Substitutions in an antibody designed against a DUF302 protein

The target is a bacterial DUF302 domain-containing protein.

Target sequence: MNQLYVREAQGSVDVTGLRLEAAVQAHKFGVIGVIDLKGKMAEKGVAFDNECRIFEVCNPVRAKQVLTKDMRIATALPCRIAVYEEGGKVKVATLLPTETLRLFAVPELEPVAQEIETEIKAMIDEATRG

Starting antibody Fv, numbered sequentially along each chain: VH: EVQLVESGGGLVKPGGSLKLSCTASGFTFSDHEMSWVRQTPEKRLEWVAFISTHGTSTYYPDTVKGRFTISRDNAENTLYLQMSSLKSEDTAIYYCARTKHLLFQYWGLGTTLTVSS VL: DIQMTQSPSSLSASLGGRVTITCKASQDVEKVLAWYQHKPGKGPRLLIHYASILQPGIPSRFSGSGSGRDYSFSISNLEPEDVATYYCLQVLKDSSFGAGTKLELK

Co-folded model of the target and the binder:
């Protein structure tokens, strides 16, 4: 049972982030925020050796589709894609939207969750292809 | 409105030192990577230095490595470039740039350094 | 060290016309390439990233394309405010700019 989609990137965290933003835009999603976790920890005096960046991605039409059915789904939005260093490699990962949506028991949204998941996987594949 | 205001440029003799400053406003400075980019008298653009959001990473091209030091003070919303062992080829307009994924998204108006005898 | 060869160094075109500027990289830059506009007395302006993606607020008469080592930038329906110097930038490995193209109106 794999609730994550993980791919190894072919470039630095910075280049991979640039590719991911381009892929998100090509799929008609937007990047509404990027969180630099290494920097945030350093701000609070906590040293951390690995880059870790969280990309918050959203499509407003898709957000409206799911929130119209159940506003509690807002706790799982926006979709988050992590770009991080691990074991000397750069990786890109997300929680699968179908797994996340299952928490709300709204089965009529399964087709929408699958469509979103297909798009997010494609974005990650495009960002990680050398 | 994103604003970046460079200062500290001037005339310096070869071998001299100078420190540039860049004051940022209109955004949360500590959330952004920053860079210095220069324009030579020949109108060429050259990246000079990069610093991560909290200074945990810095990068330089070989042309300035060991002579230039980028730093930041997030409490004062200020970026710095300390330059030493200056050469005539360092003569340029120096721009402060807000950077994302190595792209220079917003630039200041620049400050001029002239290195000559 | 990735060198960007930008052509032409200057060009003149008429209002309402179309121009194309090219950049050739010394090695594959994998579309990790941007285009900038620079007017005297102002800081440069990012127009296009990842070879073809317009920045928010940039008119659609600006466009970019290319892959591998070969990239193009075009402006259609030229307007007076398009008079500027244009630069390509690769950021795949270190950052390096093309030499620039000065655009003038006839």

Every structure and outcome here reflects a computer model's view of the interface, and none comes from a lab measurement.

1. The starting design is our first baseline. Its light-chain E30 forms a salt bridge with target R19, while light-chain V32, also in CDR-L1, rests against target L18. Do E30Q and V32A together do anything to binding at all? Prediction: Yes, they weaken it sharply. The mutant has no reliable pose, so its contacts are unknown. Removing a charge pair while trimming a hydrophobic side chain may cost too much, and the baseline stays.

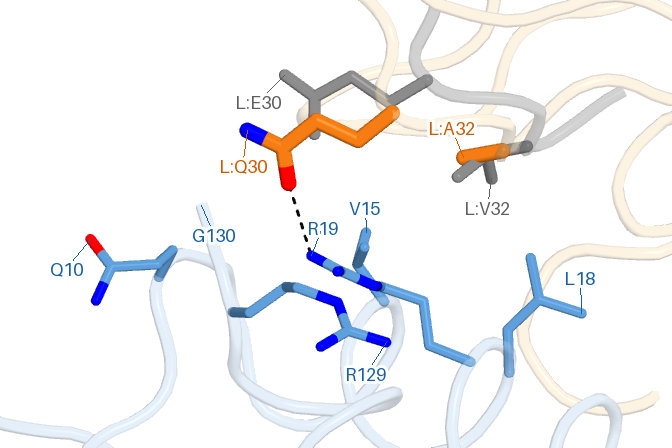
Light-chain E30Q and V32A, with old side chains in gray, new ones in orange, and target residues including V15, L18 and R19 in blue. Throughout, dashed lines are the polar contacts of just the one model drawn; the discussion ignores those that don't recur across predictions.

2. Heavy-chain E33 in CDR-H1 pairs with target R53 but also lies near the like-charged target D14. Light-chain L92 in CDR-L3 touches target V15. What happens to binding with heavy-chain E33D and light-chain L92F? Prediction: It likely goes down. The model cannot place this mutant with confidence. The shorter aspartate might struggle to reach the arginine, or phenylalanine might crowd the valine.

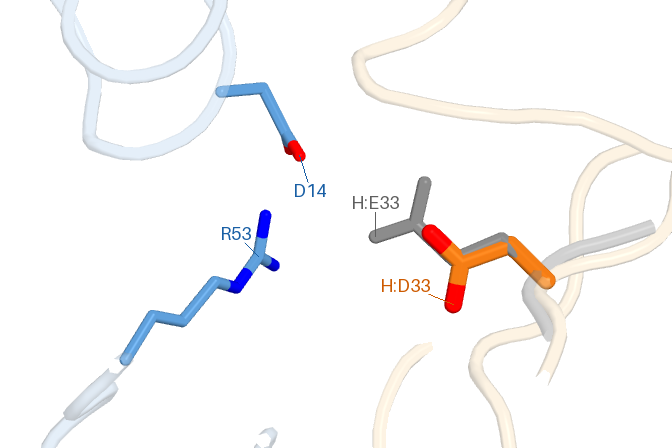
Heavy-chain E33D beside target D14 and R53.

3. Heavy-chain T53 in CDR-H2 sits against target D36 and hydrogen-bonds to it, while heavy-chain K100 in CDR-H3 forms a salt bridge with target E21. Up, down or flat: how do T53H and K100W affect binding? Prediction: Down, by a lot. No dependable pose emerges. Both substitutions put a bulky ring in place of a well-matched polar partner, so either could be responsible.

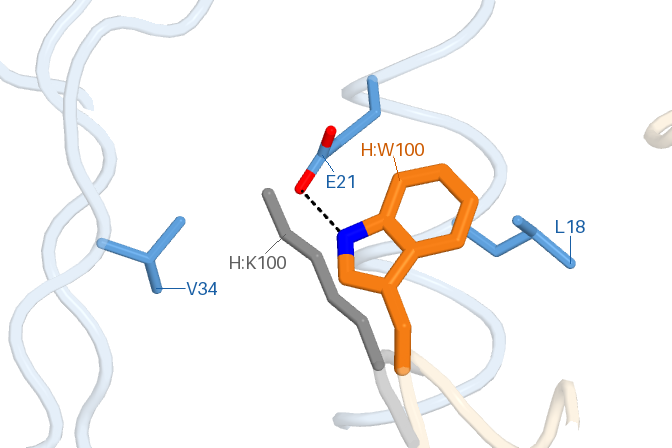
Heavy-chain K100W with target L18, E21 and V34.

4. Heavy-chain H54 in CDR-H2 lies against target G39 and E43, hydrogen-bonding to the glycine's backbone and to the glutamate. Heavy-chain L102 in CDR-H3 touches target D14. Do H54S and L102I change binding at all? Prediction: Yes, they weaken it greatly. The binding geometry becomes uncertain. Serine may be too short to reach the target helix, though isoleucine's branching near the backbone could also disturb CDR-H3.

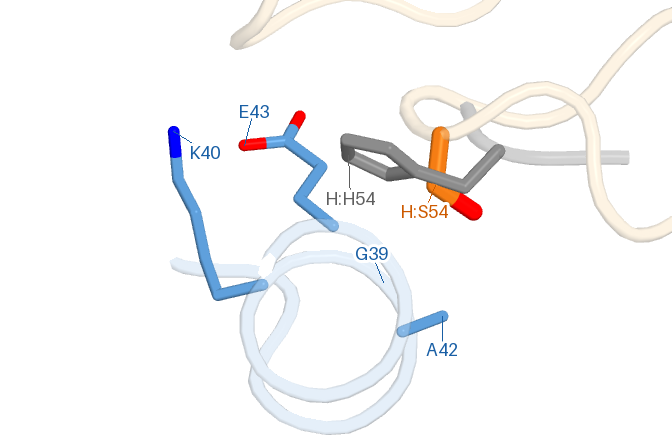
Heavy-chain H54S near target G39, K40, A42 and E43.

5. What happens to binding with heavy-chain H54E alone, which replaces the histidine bonded to target G39 and E43? Prediction: It likely drops steeply. There is no trustworthy pose to inspect, but charge offers a plausible reason: glutamate brings a negative side chain toward target E43 and cannot normally donate the hydrogen bonds that histidine can.

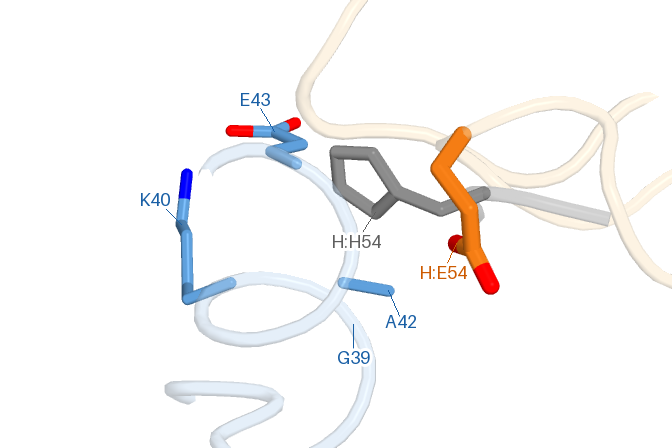
Heavy-chain H54E with target G39, K40, A42 and E43.

6. This mutant combines heavy-chain H54E, at the contact with target G39 and E43, and light-chain E30H, at the salt bridge to target R19. Is binding up, down or flat? Prediction: Far down. Again the antibody finds no convincing placement. Heavy-chain H54E is enough to cause a large drop, so we learn little about the light-chain histidine. The starting design remains the baseline.

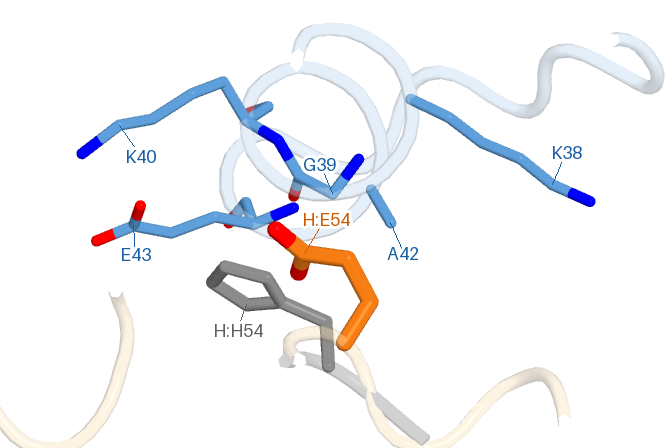
Heavy-chain H54E, with the mutant laid onto the baseline's pose, near target K38, G39, K40, A42 and E43.

7. Heavy-chain H101 in CDR-H3 nestles among target G17, L18, E21 and F55, with a hydrogen bond to E21. Heavy-chain H54 still meets target G39 and E43. Do H54Y and H101W together do anything to binding? Prediction: Yes, they strengthen it, and this mutant becomes the baseline. Heavy-chain W101 keeps the hydrogen bond and extends its reach to target D14, V34 and R53. Heavy-chain Y54 preserves the histidine's contacts except for the backbone bond. Elsewhere, packing is lost between heavy-chain T53 and target D36, and between light-chain Y50 and target L18. Tryptophan plausibly fills the space between the target's helix and strands more fully, but neither substitution is tested alone, so the credit belongs to the pair.

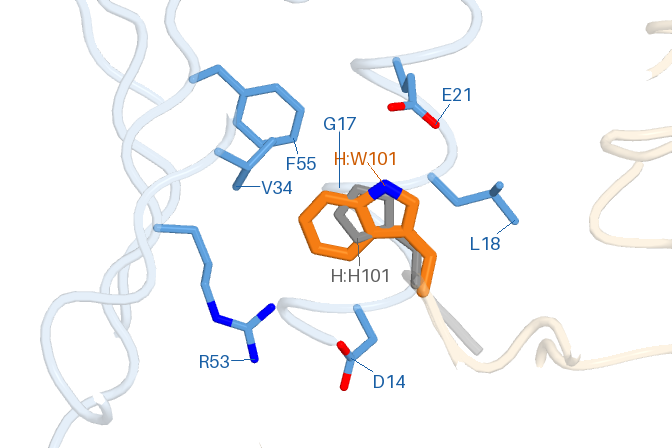
Heavy-chain H101W among target D14, G17, L18, E21, V34, R53 and F55.

8. Heavy-chain Y54 now leans on target G39 and E43 and hydrogen-bonds to the latter. What happens to binding in the Y54D mutant? Prediction: It likely falls a long way. The model settles on no clear pose. As with glutamate here, repulsion from target E43 is a reasonable suspect, along with the loss of a ring's packing surface.

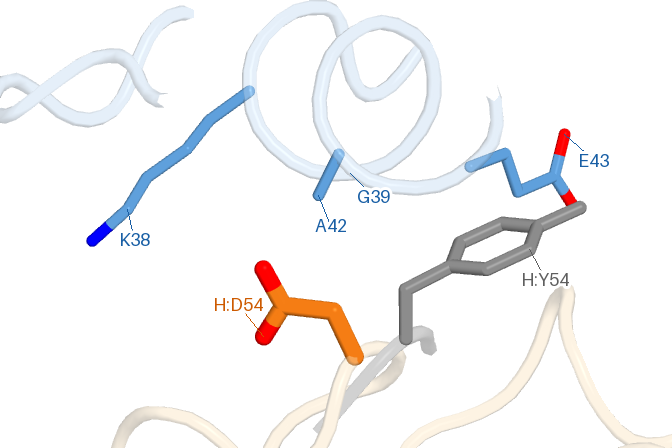
Heavy-chain Y54D beside target K38, G39, A42 and E43.

9. In this baseline, light-chain E30 still pairs with target R19, and light-chain V32 still touches target L18. Up, down or flat: how do E30Q and V32A affect binding now? Prediction: Down. Light-chain Q30 hydrogen-bonds to the arginine, but A32 makes no lasting contact and the pose shifts. Heavy-chain Y54 trades its hydrogen bond from target E43 to K40, while heavy-chain W101 loses its contact with target G17 and its bond to E21. These light-chain positions seem to help seat the whole antibody.

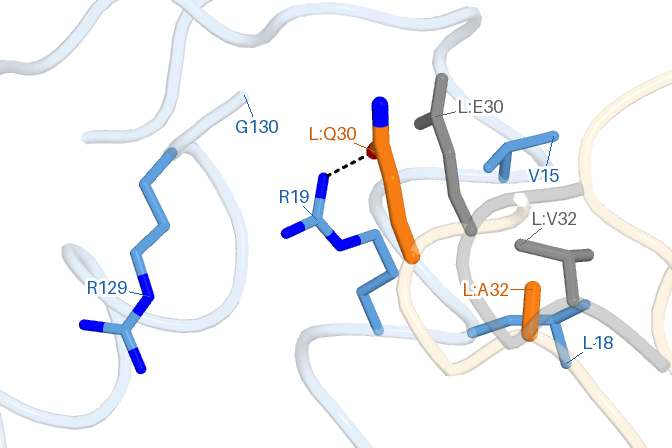
Light-chain E30Q and V32A with target V15, L18, R19, R129 and G130.

10. Light-chain E30L puts a hydrophobic side chain in place of the salt bridge to target R19. Does it affect binding at all? Prediction: Yes, it strengthens it greatly, and the substitution joins the baseline. The leucine lies against target R19 and the terminal G130, and light-chain V32 moves from target L18 to V15 and R19. Heavy-chain T53 and Y54 give up their hydrogen bonds to target D36 and E43, respectively. Arginine has a long hydrocarbon stem, and covering it may be worth more than a charge pair that competes with water.

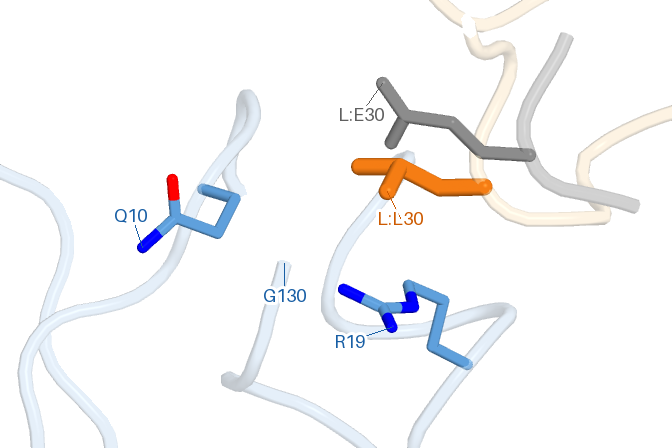
Light-chain E30L near target Q10, R19 and G130.

11. Light-chain L92 now only grazes target V15. What happens to binding in the L92N mutant? Prediction: It likely goes down. Asparagine grazes the same valine, so the local contact does not explain the result. Other light-chain residues gain contacts, but heavy-chain Y54, W101 and L102 lose their packing against target A42, V34 and D14, respectively. The leucine may help support the neighboring loops.

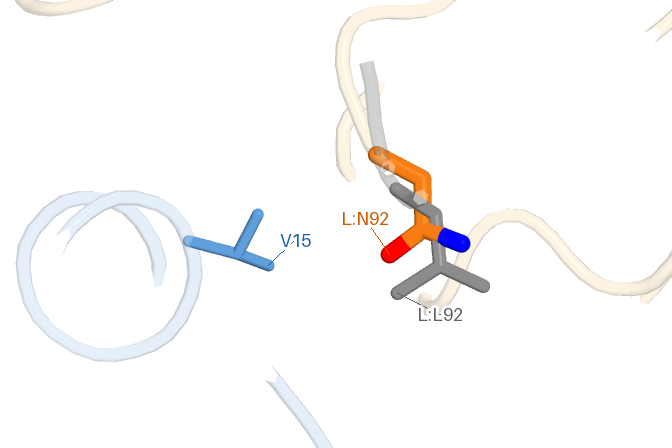
Light-chain L92N beside target V15.

12. Heavy-chain L103 in CDR-H3 rests on target L18. Does L103Y send binding up, send it down or leave it flat? Prediction: Down. Tyrosine touches the same leucine, which also regains contact with light-chain V32. Heavy-chain S57 picks up a hydrogen bond to target E51, while heavy-chain Y54 leaves target A42. These contacts give no clear reason, though the larger, more polar ring may fit less comfortably.

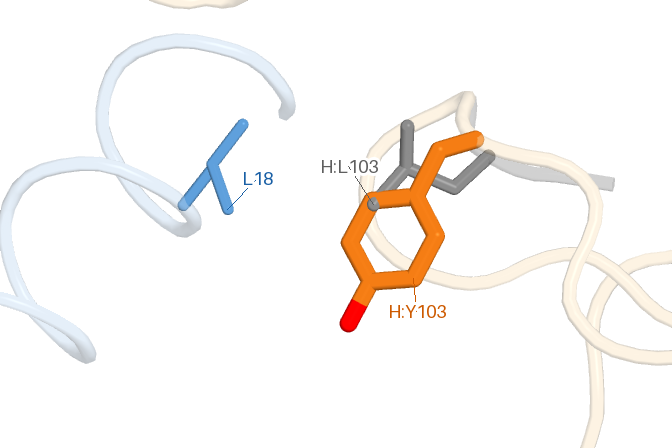
Heavy-chain L103Y beside target L18.

13. Light-chain Y50 in CDR-L2 lies across target R19 and A22. Does Y50R make any difference to binding? Prediction: Yes, it weakens it severely. The mutant cannot be placed reliably. The likely trouble is a positive charge brought up to target R19, together with the loss of a flat ring against the helix.

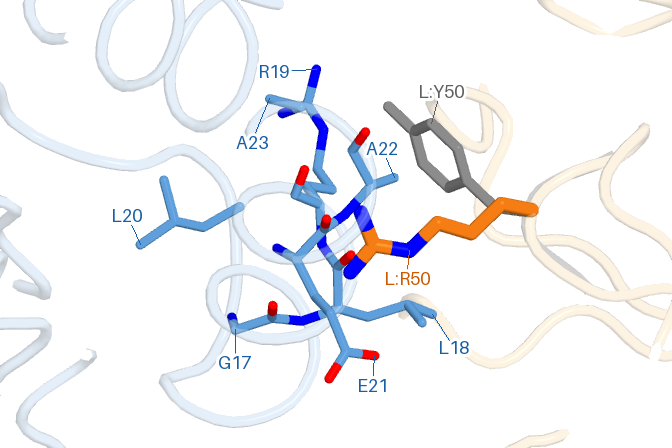
Light-chain Y50R, with the mutant laid onto the baseline's pose, alongside target G17 through A23.

14. Light-chain V32 contacts target V15 and R19 in the baseline. What happens to binding with V32A on its own? Prediction: It likely goes down, so the baseline stands. Alanine merely brushes target V15 and L18, probably because it is too small to fill the valine's space. This suggests that it also contributes to the losses in mutants 1 and 9, although their backgrounds differ.

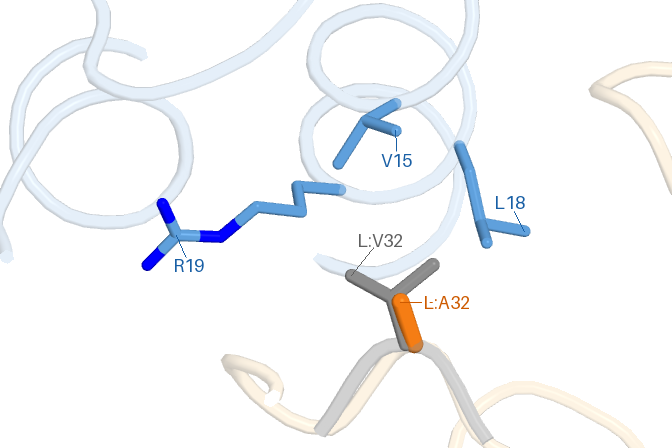
Light-chain V32A with target V15, L18 and R19.

The best design is mutant 10, which carries heavy-chain H54Y and H101W plus light-chain E30L. It is predicted to bind far better than the starting design, with moderate confidence in the modelled interface.

Final sequence: VH: EVQLVESGGGLVKPGGSLKLSCTASGFTFSDHEMSWVRQTPEKRLEWVAFISTYGTSTYYPDTVKGRFTISRDNAENTLYLQMSSLKSEDTAIYYCARTKWLLFQYWGLGTTLTVSS VL: DIQMTQSPSSLSASLGGRVTITCKASQDVLKVLAWYQHKPGKGPRLLIHYASILQPGIPSRFSGSGSGRDYSFSISNLEPEDVATYYCLQVLKDSSFGAGTKLELK

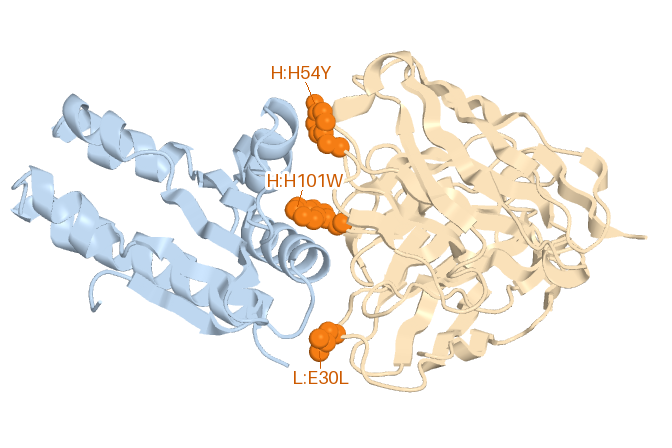
The whole final complex, with the target in pale blue, the antibody in pale orange and the side chains that differ from the start as orange spheres.

So what does this target want? The predictions favor hydrophobic and aromatic cover along the target helix from D14 to A22. On the light chain, that means leucine at 30 against target R19 and G130, the clearest gain from a single substitution. Beside it belong valine at 32 and tyrosine at 50, with the untested light-chain I53 touching target A22. On the heavy chain, the favored pair is tryptophan at 101, reaching from that helix to target V34 and F55, and tyrosine at 54, against target A42 and E43.

The predictions also favor keeping leucine at heavy-chain 103 and light-chain 92. Heavy-chain L102 and the salt bridges from heavy-chain E33 and K100 to target R53 and E21 look worth retaining too, although each is only changed alongside another substitution. What to avoid is an acid at heavy-chain 54 near target E43, arginine at light-chain 50 near target R19, and a side chain as small as alanine at light-chain 32.